The target was Sthe_1691, a bacterial protein of the UPF0235 family, and the sequence used may represent a single domain. The binding site covered a helix near its C-terminus, together with neighbouring strands and loops, including an acidic stretch at the N-terminus.

Target sequence: MIDELTLRQTADGTQVTVRVTPRASRTQVDGVADGALRVRLAAPPVEGAANRALTEFLANLLRLPKRDVELVAGARGRQKTVLLRGLTPADVSERLTAALER

Starting antibody Fv: VH: EVQLVESGGGLVKPGGSLRLSCAASGFTFSSFAMHWVRQTPEKRLEWVATILATGDDTYFPDSVKGRFTISRDNAKNSLYLQMNSLRAEDTAVYYCARFDPFKIEGSGPKMYVWGQGTTVTVSS VL: DIVMTQTPLSLSVTPGQPASISCKSSQRLLNLLGYRALNWYLQKPGQSPQLLIYHASKRASGVPDRFSGSGSGTDFTLKISRVEAEDVGVYYCMQHLTRFKTFGGGTKVEIK

Backbone model:
């Protein structure tokens, strides 16, 4: 039973797996499942729209420039791999903690 | 052989200032958030400052906010605590610390490191 | 601030007997990142604190299996199945649910 978020350090930053549910009433973090961050998106289930909504949401959430949030896998699926450039796993965890306090 | 070594403690009068230093070795200092924790004479532990790996984010409890500043020099593997407007209740042993919130790949076997502490005494 | 209340304040234990320490938080410590943000530390005499348990129940590297952590929500327990002389010191719980970490008041464990 692995419900803790997994953050992977890379040379360019931190990768996180995200599981997306489109057509939500509002965009929000909705927990963790199997090491992946669960995100509900207020976006239609159209590949480009959902992907742009996700990267924009994460950029705002983590206080990163939009260019530093890159979808590196899973463009067509609900499970996506996102690279957070310039952040270490510890920094991602602390910024997520701070963002979710609100 | 991860080590944190604090220095700069001493006796200071109320209203005075003191700067603590912490030298880090045995790990990639620039990859970790760093913290200061103090232990009062009553043996209570109190967190007093956090700085994230890049140095851009800092956090403090209300008890020291506005009086303490935390900084780091990643090129020198060094962490600092500037303490101003000191009060008697700031008397404590000050530890620098690395708290990992979860196991980080490549961080070694320890998820935590505490230094040996440096003593700050604030009295007339 | 999340208030952490530890009981008892001190324990006097016959060697080989079990010990139990309670830590109660003013709010639930499970976050949306999927872990219970509760650690246990031991400060042996003359030493700095050392991590025993993280995420409420996971033993840190090198910690003997006579130490166990349990609990959920707001109620957490550290148990020592058979206290040894080297277990003497002050035990602290700490929450890290938020960026504002707070500690319990400590429990002094002595051998009688």
């Amino acid at each position: 039973m692995i419900d803790e978020l997994t953050l992977r350090q890379t040379a360019d930053g931190t990768q996180v797996t995200v599981r997306v549910t489109p057509r939500a009433s509002r965009t929000q973090v909705d927990g963790v499942a199997d090491g992946a961050l669960r995100v509900r998106l207020a976006a239609p289930p159209v590949e480009g729209a959902a992907n742009r909504a996700l990267t924009e949401f994460l950029a705002n959430l983590l206080r990163l420039p939009k260019r530093d949030v890159e979808l590196v896998a899973g463009a067509r699926g609900r499970q996506k791999t996102v690279l957070l450039r310039g952040l270490t796993p510890a920094d991602v965890s602390e910024r997520l903690t701070a963002a979710l306090e609100r | 052989e991860v080590q944190l070594v604090e220095s700069g403690g001493g006796l200071v009068k109320p209203g005075g200032s003191l700067r603590l230093s912490c030298a880090a070795s045995g790990f990639t200092f620039s990859s970790f958030a760093m913290h200061w924790v103090r232990q009062t004479p009553e043996k209570r532990l109190e967190w007093v400052a956090t700085i994230l790996a890049t140095g851009d984010d800092t956090y403090f409890p209300d008890s020291v906010k506005g009086r303490f500043t935390i900084s780091r020099d990643n090129a020198k593997n060094s962490l600092y605590l500037q303490m101003n407007s000191l009060r008697a209740e700031d008397t404590a042993v000050y530890y620098c610390a690395r708290f990992d919130p979860f196991k980080i790949e490549g961080s070694g076997p320890k998820m935590y490191v505490w230094g040996q502490g440096t003593t700050v005494t604030v009295s007339s | 601030d999340i208030v952490m209340t530890q009981t008892p304040l001190s324990l006097s234990v016959t060697p080989g007997q079990p010990a139990s320490i309670s830590c109660k938080s003013s709010q639930r410590l499970l976050n949306l990142l999927g872990y219970r943000a509760l650690n246990w530390y031991l400060q042996k005499p003359g030493q700095s604190p050392q991590l025993l348990i993280y995420h409420a129940s996971k033993r840190a590297s090198g910690v003997p299996d006579r130490f166990s952590g349990s609990g959920s929500g707001t109620d957490f327990t550290l148990k020592i199945s058979r206290v040894e002389a080297e277990d003497v010191g002050v035990y602290y719980c700490m929450q890290h649910l938020t960026r504002f970490k707070t500690f319990g008041g400590g429990t002094k464990v002595e051998i009688k």

Residues are numbered sequentially along each chain, and those of the antibody are marked VH or VL. All structures and outcomes described here were predicted by computer, and none was checked by experiment.

## Mutant 1: VH K110R

In the starting design, VH Lys110 of CDR-H3 made no persistent contact with the target. Replacing it with arginine gave a better predicted binder, which became the current lead.

VH Arg110 formed a salt bridge with target Glu4, and the backbone of VH Lys103 gained a hydrogen bond to the same glutamate. Since the mutation preserved the positive charge, the benefit probably came from arginine's longer reach and its flat guanidinium group, which pairs well with a carboxylate.

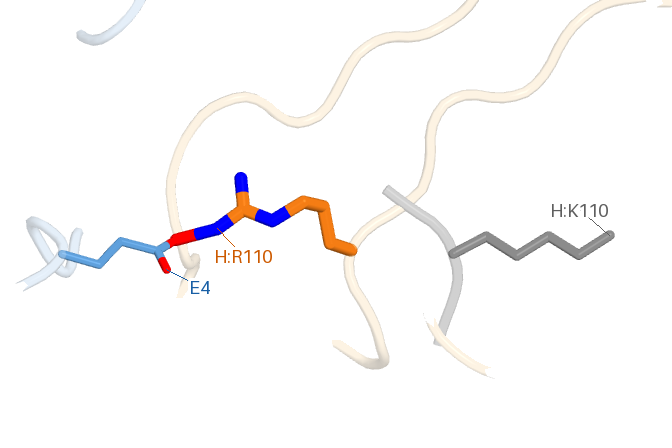
VH K110R is shown beside target Glu4, with the old binder laid onto the new pose, the old side chain in gray, the new one in orange and the target residue in blue. These views use one predicted model apiece and draw its polar contacts as dashes; the discussion ignores those that don't recur across predictions.

## Mutant 2: VH P101F

VH Pro101, also in CDR-H3, only grazed target Glu4 and Ser93. The phenylalanine mutant ranked higher than the current lead and took its place.

The ring itself made only light contact with target Glu4, Ser93 and Glu94. Its neighbours gained more: VH Phe102 now packed against target Leu96, and VH Lys103 against target Thr6. Proline restricts the backbone, so its replacement may have let the loop settle more closely onto the target.

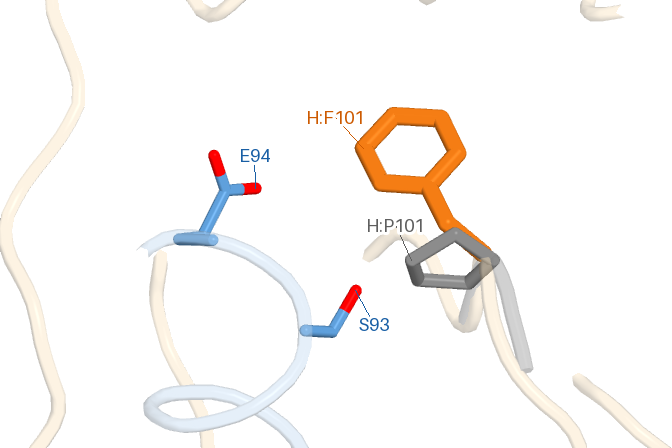
VH P101F is shown with target Ser93 and Glu94.

## Mutant 3: VL L33Q

In CDR-L1, VL Leu33 rested against target Val32 and Leu100. With glutamine in its place, the design underperformed the current lead in silico, and leucine was retained.

The glutamine merely brushed target Asp3, Glu4, Leu5, Val32 and Leu96. VL Leu32 lost its main-chain hydrogen bond with target Gly31, and VH Phe102 no longer packed against target Leu5 and Leu96. A polar amide was probably a poor match for this hydrophobic patch, loosening the surrounding contacts as well.

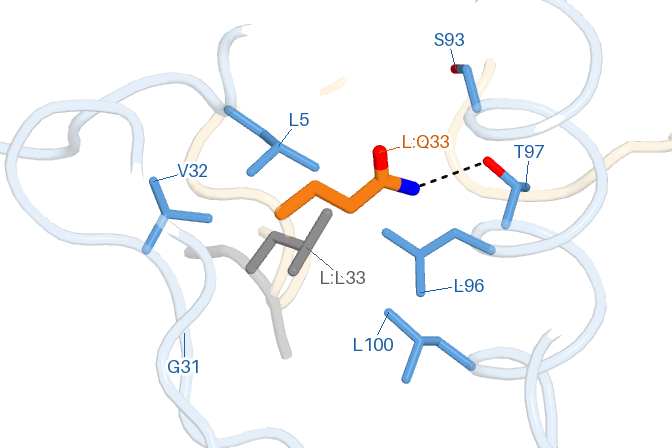
VL L33Q is shown among target Leu5, Gly31, Val32, Ser93, Leu96, Thr97 and Leu100.

## Mutant 4: VL K101N

This mutation put asparagine in place of VL Lys101, a CDR-L3 residue that formed a salt bridge with target Glu94. The mutant ranked lower and was set aside.

Asparagine found no lasting contact with the target. It is shorter than lysine and uncharged, so the loss of the ion pair on the helix was the simplest explanation.

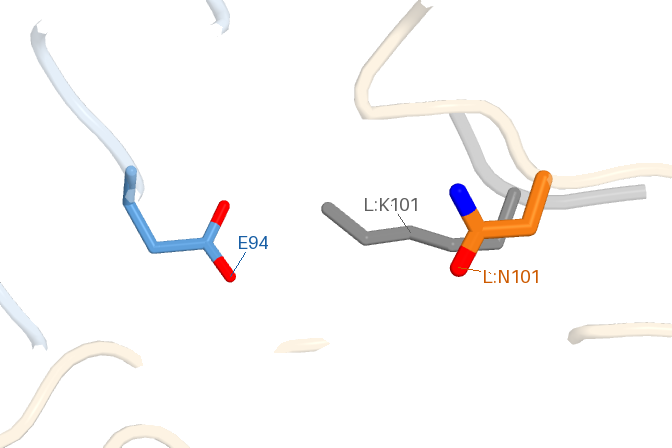
VL K101N is shown with target Glu94.

## Mutant 5: VH S30T and VL R99F

Two mutations were made together. VH Ser30 in CDR-H1, which lightly touched target Thr88, became threonine. VL Arg99 in CDR-L3 became phenylalanine; the arginine had packed against target Ala98 and Glu101, engaging the latter through a salt bridge and a backbone hydrogen bond. The double mutant was a far poorer predicted binder, and neither mutation was kept.

VH Thr30 touched target Thr88 as lightly as serine had. VL Phe99 lay against target Glu94 and Ala98 but lost the links to target Glu101. Elsewhere, VL Asn31 gained packing against target Leu100, while VH Ser31, Phe102 and Lys103 lost contacts with target Gln9, Leu5 and Thr6, respectively. Exchanging a cation for a nonpolar ring on an acidic surface seemed the likelier cause, although neither mutation was tested alone.

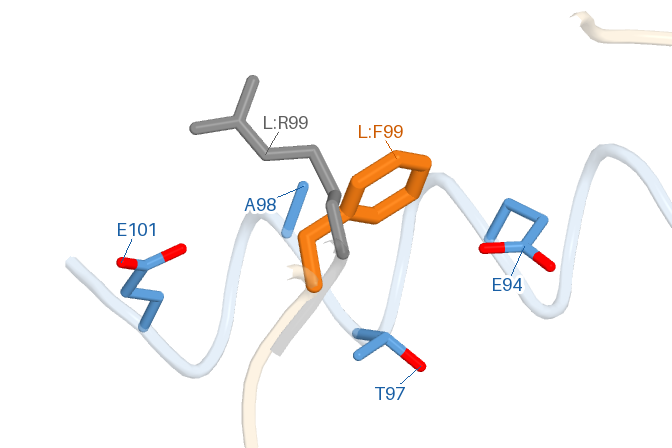
VL R99F is shown with target Glu94, Thr97, Ala98 and Glu101.

## Mutant 6: VL L32K

VL Leu32 in CDR-L1 shared a main-chain hydrogen bond with target Gly31 and packed against target Leu100. Lysine here left the ranking essentially unchanged, so the current lead stood.

Both interactions survived, and VL Tyr35 gained packing against target Glu4 and a hydrogen bond to the backbone of target Leu5, without evident benefit. The tolerance was plausible because a main-chain bond needs no particular side chain, and the aliphatic part of lysine can stand in for leucine.

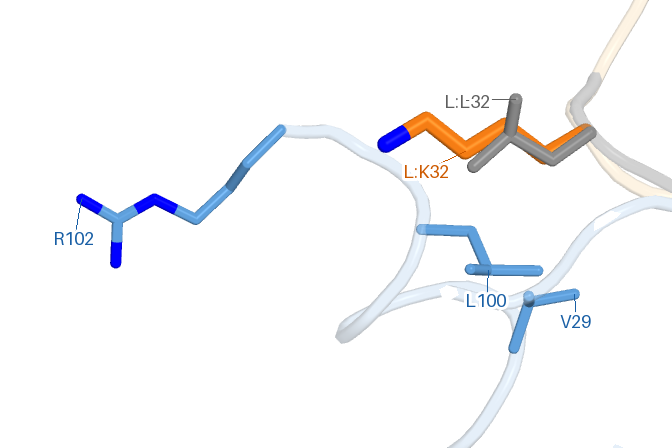
VL L32K is shown with target Val29, Leu100 and Arg102.

## Mutant 7: VH A53S

In CDR-H2, VH Ala53 sat against target Thr88 and made a backbone hydrogen bond to target Asp91. The serine mutant outperformed the current lead in silico and was carried forward.

Serine preserved those contacts and added hydrogen bonds to target Thr88 and Asp91. Its hydroxyl apparently supplied a partner for these polar residues at the start of the helix while adding very little bulk.

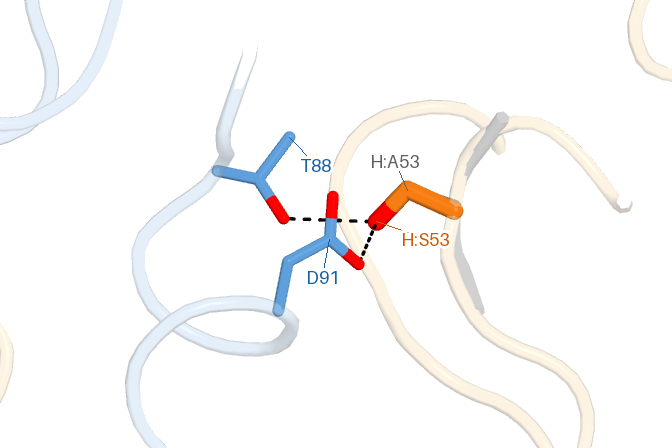
VH A53S is shown with target Thr88 and Asp91.

## Mutant 8: VL H55R

VL His55 of CDR-L2, which packed against target Glu4, was changed to arginine. The mutant ranked about level with the current lead and was not adopted.

Arginine formed salt bridges with target Asp3 and Glu4 and a hydrogen bond to the backbone of Asp3. These contacts alone did not explain the flat result. The cost of desolvating and ordering a flexible, charged side chain may have offset them.

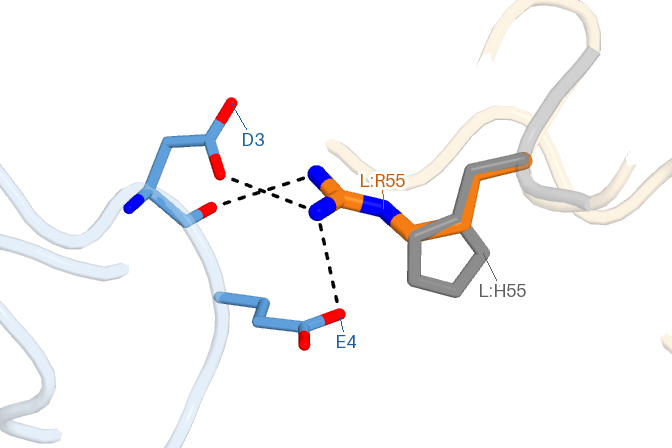
VL H55R is shown with target Asp3 and Glu4.

## Mutant 9: VH S31Y

VH Ser31 in CDR-H1 was hydrogen-bonded to target Gln9 and, through its backbone, to target Thr88. Substituting tyrosine made no appreciable difference to predicted binding, and serine stayed.

The ring packed against target Gln9, and the backbone bond persisted. One kind of side-chain contact seemed to have been traded for another of similar worth.

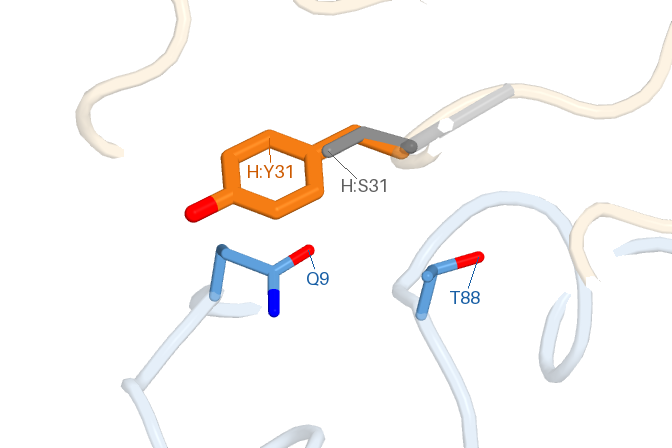
VH S31Y is shown with target Gln9 and Thr88.

## Mutant 10: VH K103Y and VL L97K

VH Lys103 in CDR-H3 packed against target Glu4 and shared a main-chain hydrogen bond with target Leu7, whereas VL Leu97 in CDR-L3 just reached target Thr97. They were changed to tyrosine and lysine, respectively. This combination ranked higher, and both mutations entered the current lead.

VH Tyr103 kept the earlier contacts and also packed against target Thr6. VL Lys97 made glancing contact with target Thr97, Glu101 and Arg102, while VL Arg99 lost its packing against target Glu101 but kept the salt bridge. The aromatic ring may have covered the N-terminal stretch better, and the new lysine may have complemented the acidic helix. The gain could not be assigned to either mutation alone.

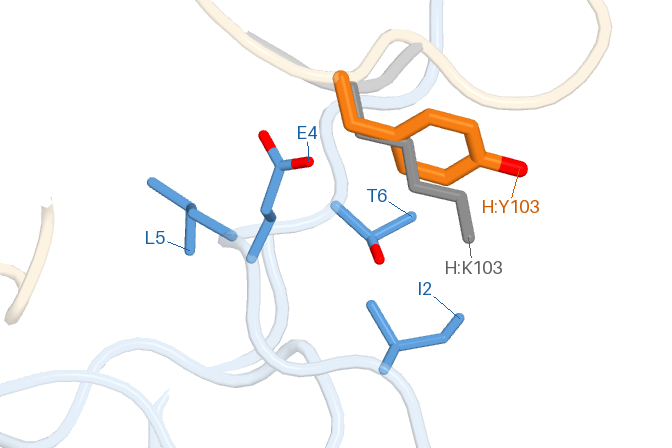
VH K103Y is shown with target Ile2, Glu4, Leu5 and Thr6.

## Mutant 11: VH D57G

VH Asp57 in CDR-H2 formed salt bridges with target Arg63 and Arg95. Its mutation to glycine produced a poorer predicted binder, so the aspartate remained.

Glycine had no stable contact with the target. The decline probably reflected the loss of a negative charge facing a basic patch in an otherwise largely acidic site, though added loop flexibility could also have contributed.

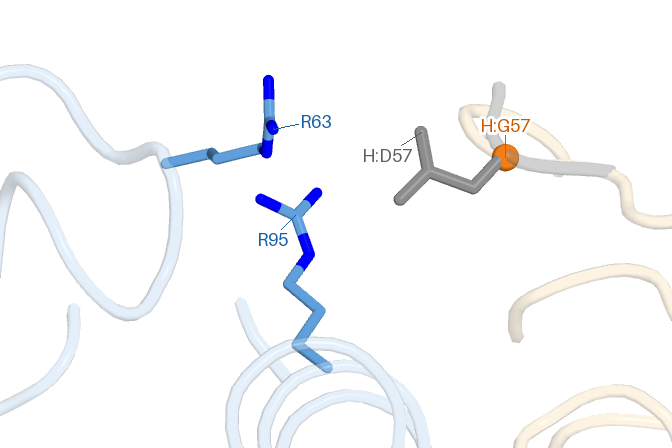
VH D57G is shown with target Arg63 and Arg95.

## Mutant 12: VH S53M

Methionine was next tried in place of VH Ser53, the CDR-H2 residue hydrogen-bonded to target Thr88 and Asp91. The mutant ranked far below the current lead and was discarded.

Methionine packed against both residues and kept the backbone bond to target Asp91, but the side-chain hydrogen bonds disappeared. A new hydrogen bond from VL His55 to target Glu4 did not compensate. Serine had now outranked both alanine and methionine, which suggested that this position favored a small side chain able to form hydrogen bonds.

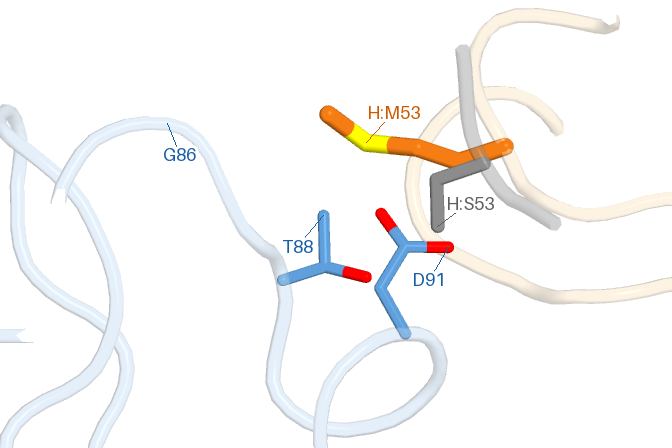
VH S53M is shown with target Gly86, Thr88 and Asp91.

## Mutant 13: VL Y35R

In CDR-L1, VL Tyr35 lay against target Glu4 and hydrogen-bonded to the backbone of target Leu5. The arginine mutant performed much like the current lead in silico and was not taken further.

Arginine kept the packing but not the hydrogen bond. In CDR-H3, VH Phe102 exchanged contacts with target Leu5 and Leu96 for target Pro89 and Ala90, and VH Glu105 lost a salt bridge with target Arg8. The contacts did not clearly explain the tie, although a positive charge near the acidic N-terminus may have balanced the losses.

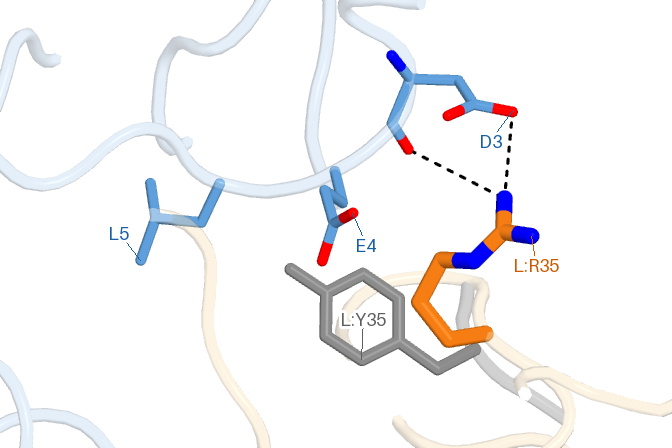
VL Y35R is shown with target Asp3, Glu4 and Leu5.

## Mutant 14: VH S31N

In the current lead, VH Ser31 of CDR-H1 now held the target only through a backbone hydrogen bond to Thr88. With asparagine, the design was an equally good predicted binder, and serine was left in place.

The backbone bond was again preserved. The similar results for serine, tyrosine and asparagine implied that this position contributed mainly through its main chain.

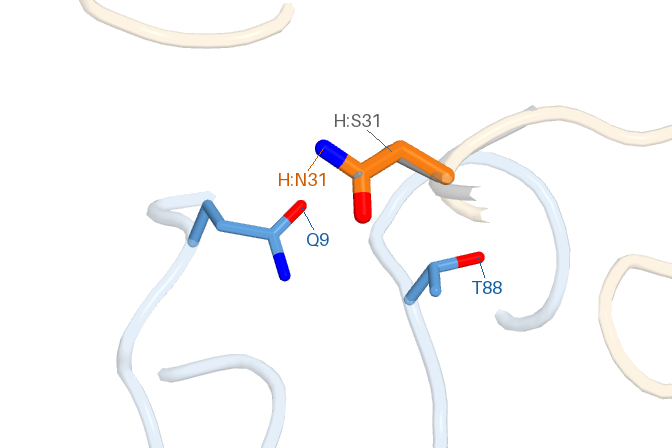
VH S31N is shown with target Gln9 and Thr88.

## Mutant 15: VL L32R

VL Leu32 of CDR-L1, still bonded to the main chain of target Gly31 and resting against target Leu100, was replaced with arginine. The ranking hardly moved, and the current lead was retained.

Arginine reproduced both contacts, as lysine had. A long side chain with an aliphatic stem appeared sufficient here, and a positive tip brought no clear advantage.

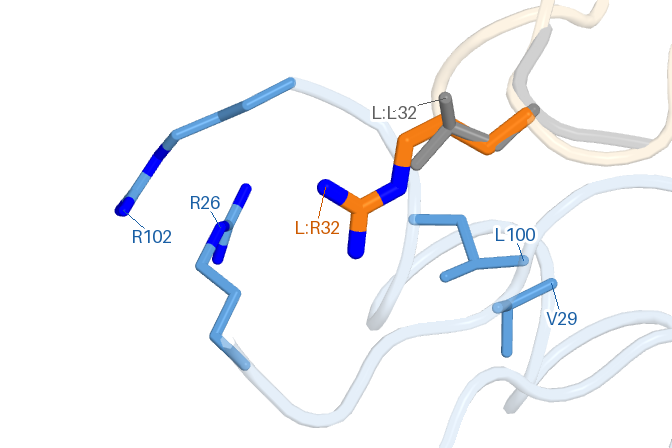
VL L32R is shown with target Arg26, Val29, Leu100 and Arg102.

## Mutant 16: VH T50K

VH Thr50 in CDR-H2 made only marginal contact with target Glu94. The lysine mutant underperformed by a wide margin in silico, so threonine was kept.

Lysine packed against target Glu94 and formed a salt bridge with it. VH Ser31, VH Tyr103 and VL Arg99 also gained contacts with target Gln9, Glu4 and Glu101, respectively. However, VH Phe102 lost its packing against target Leu96, and VL Tyr35 lost its hold on target Glu4 and Leu5. These mixed changes did not readily account for so large a drop. Because target Glu94 was already paired with VL Lys101, a second lysine may have brought crowding and charge repulsion.

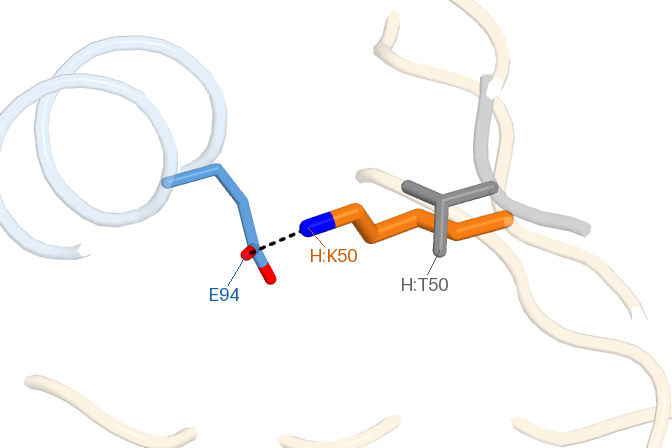
VH T50K is shown with target Glu94.

## The final design

The best design overall was mutant 10, which carried VH A53S, P101F, K103Y and K110R together with VL L97K. It ranked far higher than the starting design, and its interface was predicted with confidence.

Final sequence: VH: EVQLVESGGGLVKPGGSLRLSCAASGFTFSSFAMHWVRQTPEKRLEWVATILSTGDDTYFPDSVKGRFTISRDNAKNSLYLQMNSLRAEDTAVYYCARFDFFYIEGSGPRMYVWGQGTTVTVSS VL: DIVMTQTPLSLSVTPGQPASISCKSSQRLLNLLGYRALNWYLQKPGQSPQLLIYHASKRASGVPDRFSGSGSGTDFTLKISRVEAEDVGVYYCMQHKTRFKTFGGGTKVEIK

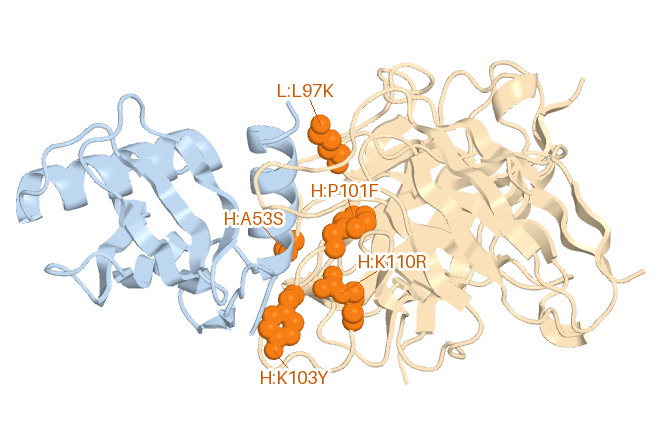
The whole final complex is shown with the target in pale blue, the binder in pale orange and the side chains that differ from the start as orange spheres.

## What the predictions favored

The predictions favored charges matched to particular target residues: VH Arg110 to Glu4, VL Lys101 to Glu94, VH Asp57 to Arg63 and Arg95, and probably VL Arg99 to Glu101. Alongside these, they favored a hydrophobic side chain at VL 33, facing target Val32 and Leu100, and a small hydroxyl-bearing one at VH 53, facing target Thr88 and Asp91.

CDR-H3 carried much of the modelled interface. VH Phe102 packed against target Leu5, Leu7, Ser93 and Leu96, while VH Tyr103 and Glu105 paired with the main chain of target Leu7. Phenylalanine was preferred to proline at VH 101, and VH Tyr103 was supported only in combination with VL Lys97. There was more freedom at VH 31 and VL 32, which bonded through their backbones, and at VL 35 and VL 55, which accepted arginine without gain.

The changes to avoid, according to the predictions, were removing the charge at VH 57, VL 101 or probably VL 99, placing a polar amide at VL 33, and introducing a long hydrophobic side chain at VH 53 or a lysine at VH 50. An added salt bridge did not by itself make a better predicted binder.